The target is a subtilisin inhibitor domain-containing protein from Nocardiopsis. The site is a largely hydrophobic patch of strands, bordered by loops.

Target sequence: MRIRHRLGAVIGAVAVTAPLTTASAHAALPETEHDEASEVYGLAVVPGDPDDPRFPLDWDSADTAVLTCDPAGGTHPKARQACAAVDRAGSIAGINGPTLCPMVLSPVTAFSWGAETYEETHDNLCFLKQKKRAVFDFMSRR

Starting nanobody (VHH): QVQLVESGGGLVQPGRSLRLSCAASGYTLGNNFVAWYRQAPGKQRELVASIFIGGYTYYADSVKGRFTISRDNGKNTVYLQMNSLKPEDTAVYYCNVFPRDYWGQGTQVTVSS

Predicted complex (target, then binder):
Amino acid sequence: MRIRHRLGAVIGAVAVTAPLTTASAHAALPETEHDEASEVYGLAVVPGDPDDPRFPLDWDSADTAVLTCDPAGGTHPKARQACAAVDRAGSIAGINGPTLCPMVLSPVTAFSWGAETYEETHDNLCFLKQKKRAVFDFMSRR
Amino acid sequence: QVQLVESGGGLVQPGRSLRLSCAASGYTLGNNFVAWYRQAPGKQRELVASIFIGGYTYYADSVKGRFTISRDNGKNTVYLQMNSLKPEDTAVYYCNVFPRDYWGQGTQVTVSS
Repeated sequence: MRIRHRLGAVIGAVAVTAPLTTASAHAALPETEHDEASEVYGLAVVPGDPDDPRFPLDWDSADTAVLTCDPAGGTHPKARQACAAVDRAGSIAGINGPTLCPMVLSPVTAFSWGAETYEETHDNLCFLKQKKRAVFDFMSRR
Repeated sequence: QVQLVESGGGLVQPGRSLRLSCAASGYTLGNNFVAWYRQAPGKQRELVASIFIGGYTYYADSVKGRFTISRDNGKNTVYLQMNSLKPEDTAVYYCNVFPRDYWGQGTQVTVSS
């Protein structure tokens, strides 16, 4: 004797196509293939300063990366070092590395979204990369 | 001109599902960070979910396991699948594109018992 506790949904013969079509049309590519990390940061470095009209933000020149932590990964080329810096300081905002940089005003603004919301303008890229350690060190320029 | 248009909101009973869509025109979503925020009356706007380059996602604790963010680059659209809806999910839902900081007009979701 085979007992079924529950038959599938009792569906009227009316052709309600929405459930079937929406289910089958939903996936172009599975963009959630990556392992679930405890922390995910969207990071950007944008030339300019939102508070200084001499240096408007140049979004078209933005560099971006994804940082995951626990485990370290994403698209960030130095993910392990970046996660360690965040862990030591408790937050991106709390990272305060020593700096030795030219006194050139060429401002960049660093952003984080996701696990931490952060925005800060630095006088130039050298200051950003030294002060924030590996977290914003993902641009491949000299 | 860049436009983001949210749709799929409505009035539903608790425990039901809705799927929100954020369609972009004048801008390609595929290589950008896209987020859903929500704002209930008298409350601050809060992050609900984000999808990043490479398909990485982030969820607020209050929605984790119930909501799923996804992207269809062929349709230039980001979705928020909202399952097991609760009265606390009642809000206007907005999509937002980073780093450009573009916002849509919002879509109302009301979960009423």

All structures and binding effects described here are computed, not measured. Numbering runs sequentially along each chain and follows no antibody scheme.

At the start, binder Phe33 in CDR1 and Phe52 in CDR2 cover the strands around target Gly42 and Trp113. Binder Tyr56 lies against target His34, Val66, Thr68 and Gly74, and binder Tyr58 against target Gly114 and Ala115. CDR3 residues Phe98, Pro99 and Arg100 together reach target Trp113, Trp59 and Asp60.

## Round 1: positions 51 and 99

With Ile51→Asn and Pro99→Ser, predicted binding is much weaker than for the starting nanobody. Binder Pro99 rests on target Trp59 beforehand, while Ile51 has no lasting contact. The variant cannot be placed reliably on the target, and neither change can be blamed alone. The starting sequence remains the working design.

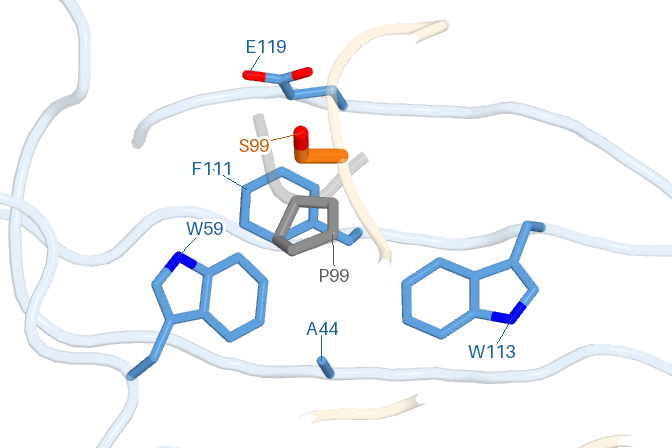
Pro99→Ser, with the old side chain in gray, the new one in orange, and target residues including Trp59 and Trp113 in blue. Here and below, any dashes link polar atoms that lie close in one sampled model; the text goes by what most predictions agree on, which may be fewer bonds.

## Round 2: position 53

Ile53→Glu comes out far ahead in the prediction. Isoleucine only grazes target Thr64 and Val66, whereas glutamate hydrogen-bonds to target Thr64 and Thr75 and lies against Val66 and Thr75. Threonine hydroxyls are good partners for a carboxylate, which probably explains the gain. Glu53 enters the working design.

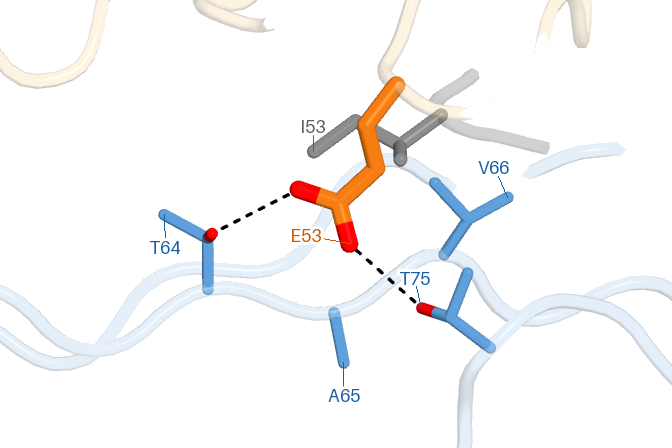
Ile53→Glu beside target Thr64, Val66 and Thr75.

## Round 3: positions 58 and 100

The predicted effect of Tyr58→Ile with Arg100→Tyr is strongly negative. The pair removes both the ring lying on target Gly114 and Ala115 and the charge that pairs with target Asp60. Either loss could matter, but there is no dependable pose to inspect. Both changes are dropped.

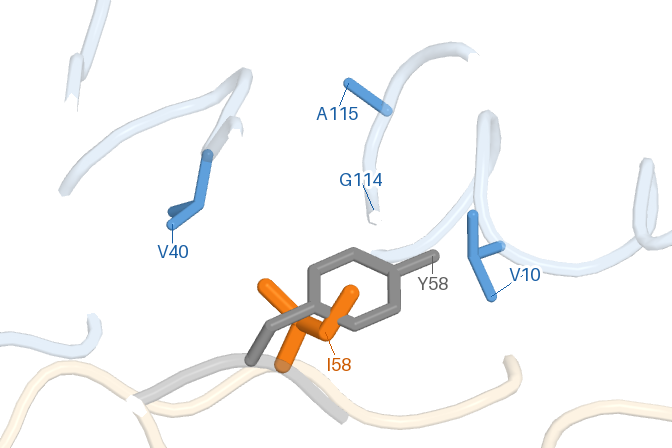
Tyr58→Ile near target Val40, Gly114 and Ala115.

## Round 4: position 58

Tyr58→Thr alone falls far behind the working design in the prediction. The binder shifts, and threonine meets target Val40 instead of Gly114 and Ala115, while binder Phe98 picks up target Phe111. A short, branched side chain probably cannot cover that loop as a flat ring does. Tyr58 stays.

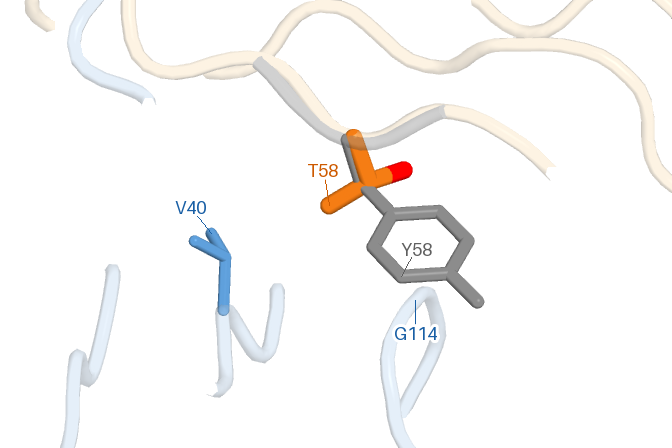
Tyr58→Thr near target Val40 and Gly114, with the old binder laid onto the new pose.

## Round 5: position 56

Tyr56→Leu makes predicted binding much weaker. Tyrosine spans target His34, Val66, Thr68 and Gly74, while the leucine variant finds no convincing placement. Hydrophobic character alone seems insufficient here, and the working design keeps Tyr56.

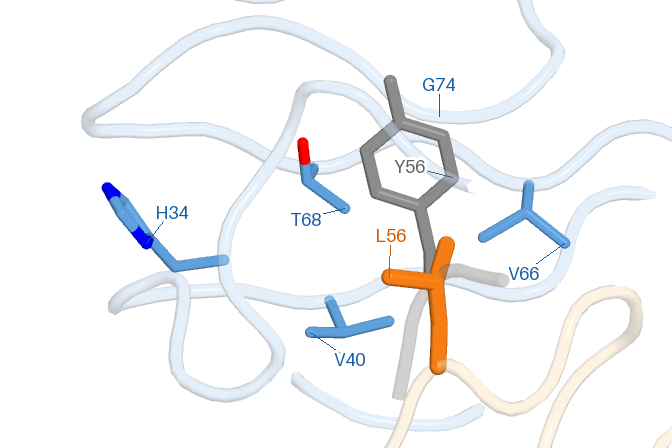
Tyr56→Leu among target His34, Val66, Thr68 and Gly74.

## Round 6: positions 53 and 98

Together, Glu53→Trp and Phe98→Leu have a large negative predicted effect. The first removes the carboxylate bonded to target Thr64 and Thr75, and the second removes a ring touching target Trp59 and Trp113. Tryptophan may fit poorly by the threonines, but the pose is uncertain and the effects cannot be separated. Neither change is kept.

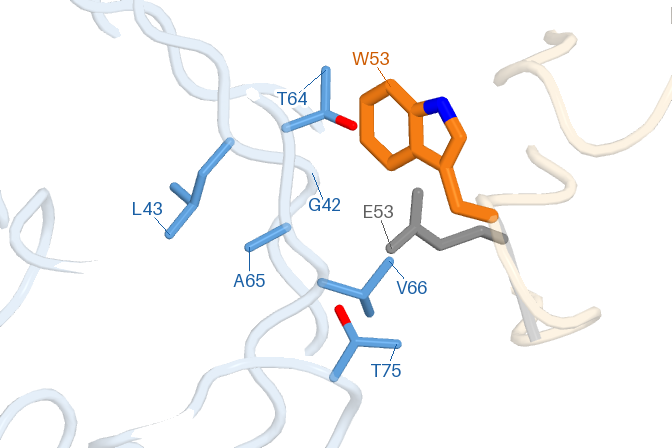
Glu53→Trp beside target Thr64, Val66 and Thr75.

## Round 7: position 56

Predicted binding is weaker with Tyr56→Trp. The indole still covers target Val66, Thr68 and Gly74, but contact with target His34 goes and the binder moves. The larger ring may be awkward to seat on this surface, so Tyr56 remains.

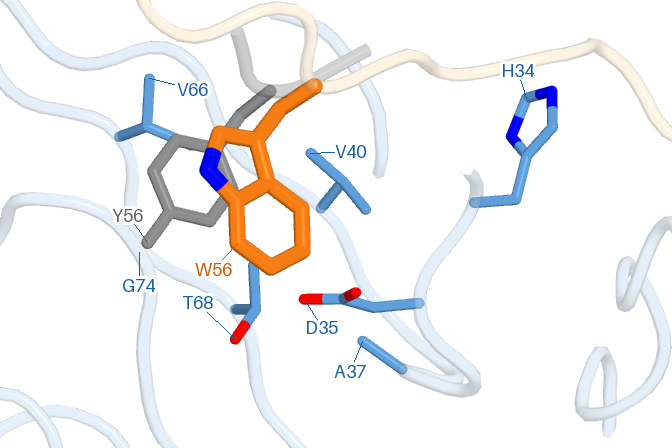
Tyr56→Trp with target His34, Val66, Thr68 and Gly74.

## Round 8: position 99

Pro99→Gly has a positive predicted effect. Proline's packing against target Trp59 and Ala62 gives way to a backbone hydrogen bond with Trp59. The pose adjusts, and binder Phe52 loses target Tyr41. Releasing proline's backbone constraint may let CDR3 settle more comfortably. Gly99 joins Glu53 in the working design.

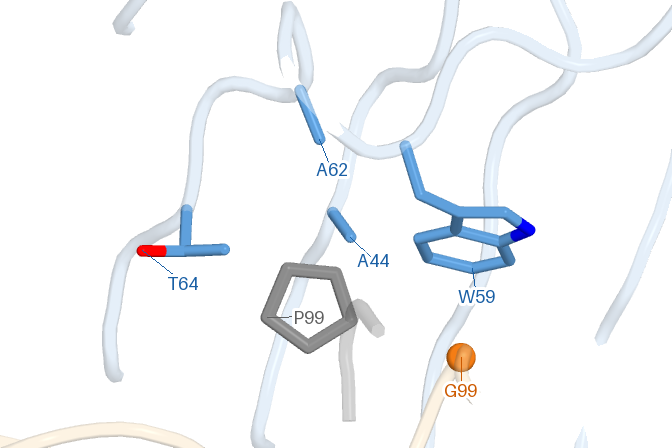
Pro99→Gly near target Trp59 and Ala62.

## Round 9: position 98

Phe98→Arg comes out behind in the prediction. Phenylalanine sits against target Trp113, whereas arginine only brushes target Trp59, with the binder in a different pose. A long, charged side chain may be hard to accommodate in this nonpolar area. The change is set aside.

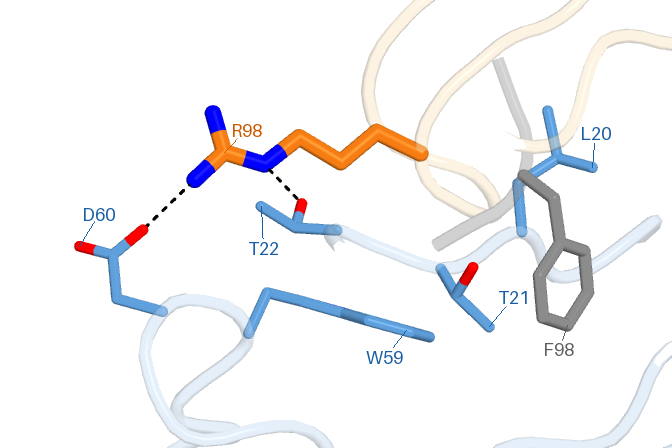
Phe98→Arg near target Leu20, Trp59 and Asp60, with the old binder laid onto the new pose.

## Round 10: position 55

Gly55→Asp leaves predicted binding about the same. Although the pose shifts, neither residue makes a persistent contact with the target, so the added charge apparently has nothing to engage. The working design retains Gly55.

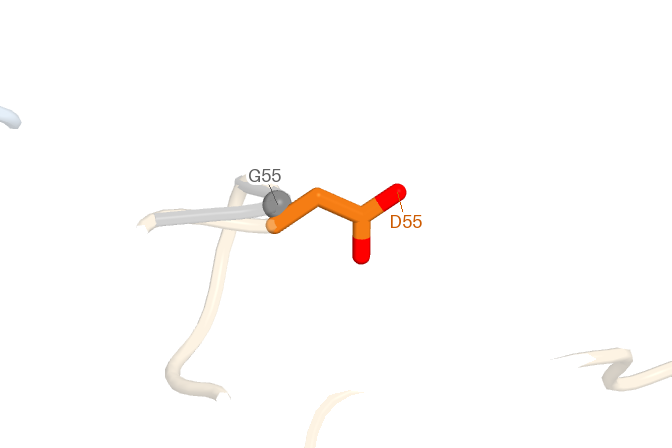
Gly55→Asp, with the old binder laid onto the new pose and no target residue close enough to draw.

## Round 11: positions 56 and 58

Combining Tyr56→Ala with Tyr58→Asn puts the variant far behind in the prediction. The rings covering target Val66, Thr68 and Gly74 and target Gly114 and Ala115 are both gone, and no trustworthy pose emerges. This agrees with earlier losses at these positions, without showing each change's share. Both tyrosines stay.

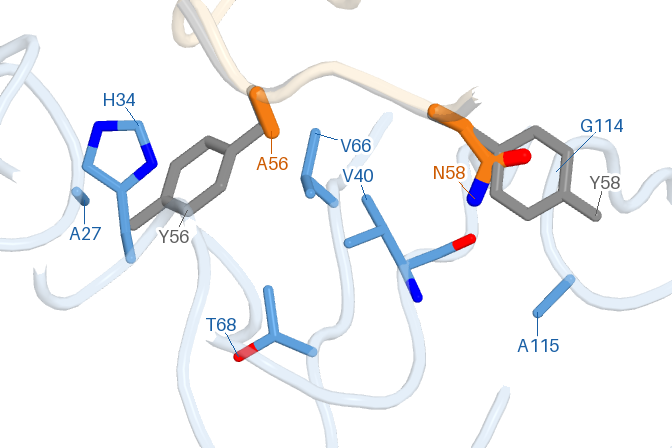
Tyr56→Ala and Tyr58→Asn near target Val66, Thr68, Gly114 and Ala115, with the variant laid onto the earlier design's pose.

## Round 12: position 98

The predicted effect of Phe98→Gly is roughly neutral. Packing against target Trp113 dwindles to glancing contact with it and Trp59. As the pose shifts, binder Gly99 loses its hydrogen bond to target Trp59, and binder Arg100 its salt bridge to target Asp60. The contacts do not explain why this costs so little. Phe98 is retained.

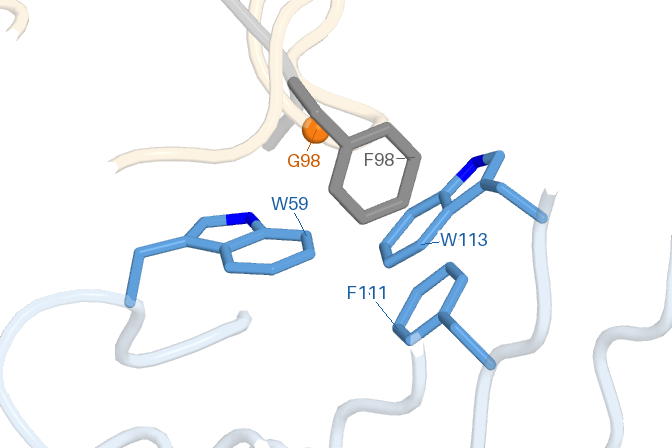
Phe98→Gly beside target Trp59, Phe111 and Trp113.

## Round 13: position 56

Tyr56→Phe comes out about level in the prediction. Despite a shift in pose, phenylalanine covers target Val66, Thr68 and Gly74 just as tyrosine does. This suggests that the ring matters and the hydroxyl is dispensable. The working design is unchanged.

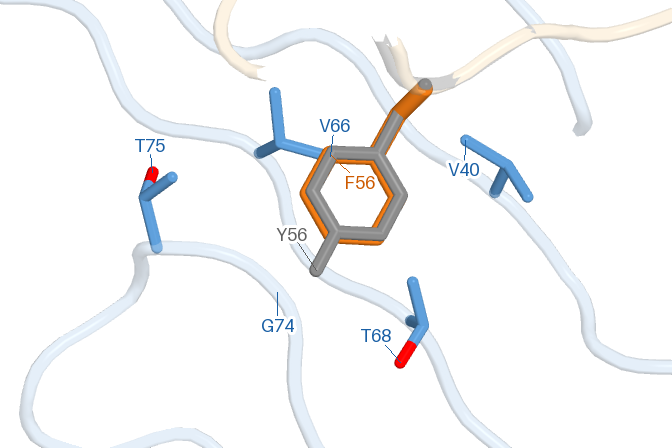
Tyr56→Phe near target Val66, Thr68 and Gly74, with the old binder laid onto the new pose.

## Round 14: position 56

Tyr56→Leu, now made alongside Gly99, gives weaker predicted binding. Leucine holds target Val66 but misses Thr68 and Gly74, probably because it lacks the ring's reach. In the shifted pose, binder Phe33, Leu47 and Phe52 gain target Val66, Gly114 and Tyr41 respectively, while binder Glu53 stops packing against target Thr64 and Ala65. Tyr56 is kept.

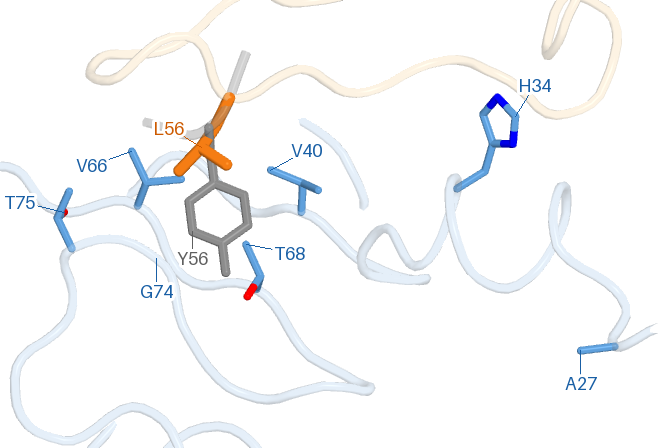
Tyr56→Leu beside target Val66, Thr68 and Gly74.

## Round 15: positions 98 and 99

With Phe98→Tyr and Gly99→Ile, predicted binding is stronger. Tyrosine keeps the contact with target Trp113, while isoleucine trades glycine's backbone hydrogen bond for packing against target Trp59 and Trp113. The binder shifts, its Phe52 regaining target Tyr41 and its Glu53 leaving target Ala65. Added nonpolar contact with the tryptophans plausibly helps, though neither change is tested alone. Both enter the working design.

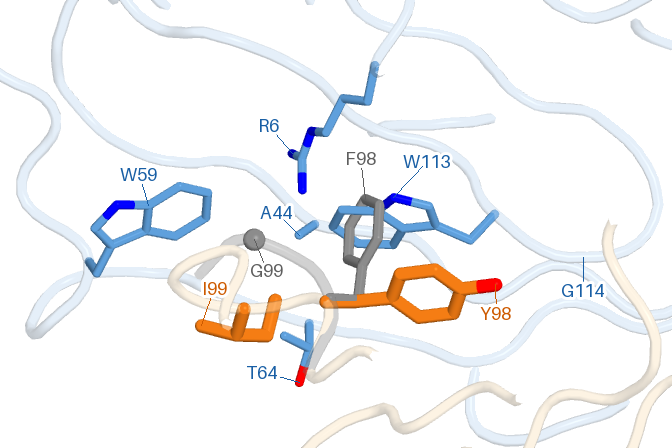
Phe98→Tyr and Gly99→Ile near target Trp59 and Trp113, with the old binder laid onto the new pose.

## Round 16: position 33

Phe33→Trp makes little difference to predicted binding. Tryptophan keeps target Gly42, Leu43, Thr64 and Trp113 and adds Ala65 and Val66. However, the pose shifts: binder Phe52 leaves target Trp113, and binder Glu53 loses its hydrogen bonds to target Thr64 and Thr75 while gaining packing against the latter. Gains and losses may cancel. Phe33 stays.

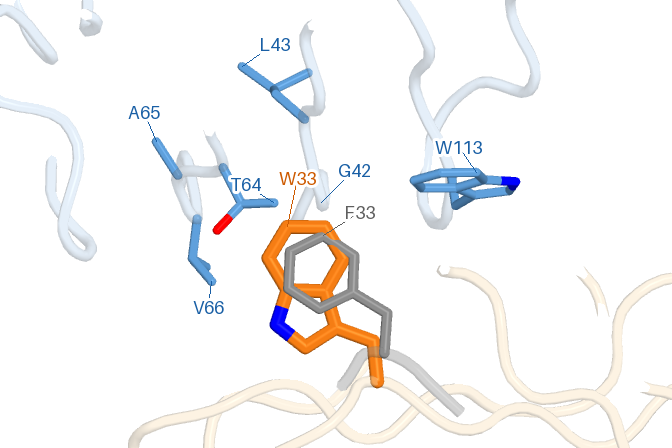
Phe33→Trp among target Gly42, Leu43, Thr64, Ala65, Val66 and Trp113.

## What the predictions favor

The best design is that of round 15, carrying Ile53→Glu, Phe98→Tyr and Pro99→Ile relative to the start. Its predicted binding is much stronger than the starting nanobody's, and its interface is modelled with confidence.

Final sequence: QVQLVESGGGLVQPGRSLRLSCAASGYTLGNNFVAWYRQAPGKQRELVASIFEGGYTYYADSVKGRFTISRDNGKNTVYLQMNSLKPEDTAVYYCNVYIRDYWGQGTQVTVSS

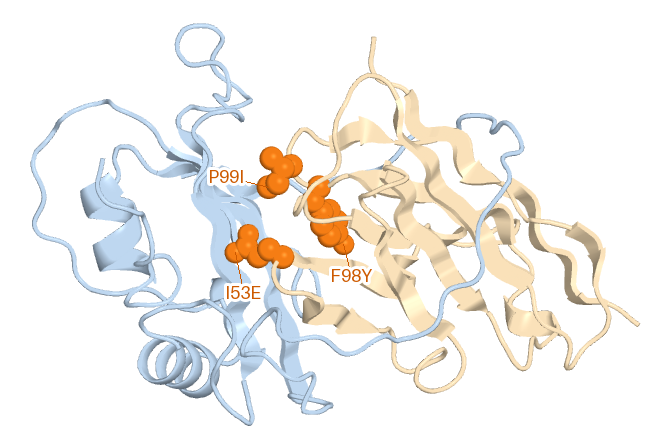
The whole final complex, with the target pale blue, the binder pale orange and side chains that differ from the start as orange spheres.

The predictions favor aromatic cover over the target's strands and neighbouring loops. Binder Phe33 and Phe52 occupy the centre, with tryptophan tolerated at 33 and no alternative tested at 52. Binder position 56 does best with tyrosine or phenylalanine over target Val66, Thr68 and Gly74, and position 58 with tyrosine against target Gly114 and Ala115. The clearest single gain comes from glutamate at binder position 53, facing target Thr64 and Thr75.

In CDR3, the predictions favor Tyr98 with Ile99 against the target's tryptophans, although glycine is tolerated at 98 and improves on proline at 99. Binder Arg100 and Asp101 form salt bridges with target Asp60 and Arg6 respectively, but no round isolates their value.

The predictions argue against leucine or tryptophan at binder position 56, threonine at 58 and arginine at 98. Above all, they favor keeping the rings at 56 and 58, since every variant lacking either has weaker predicted binding.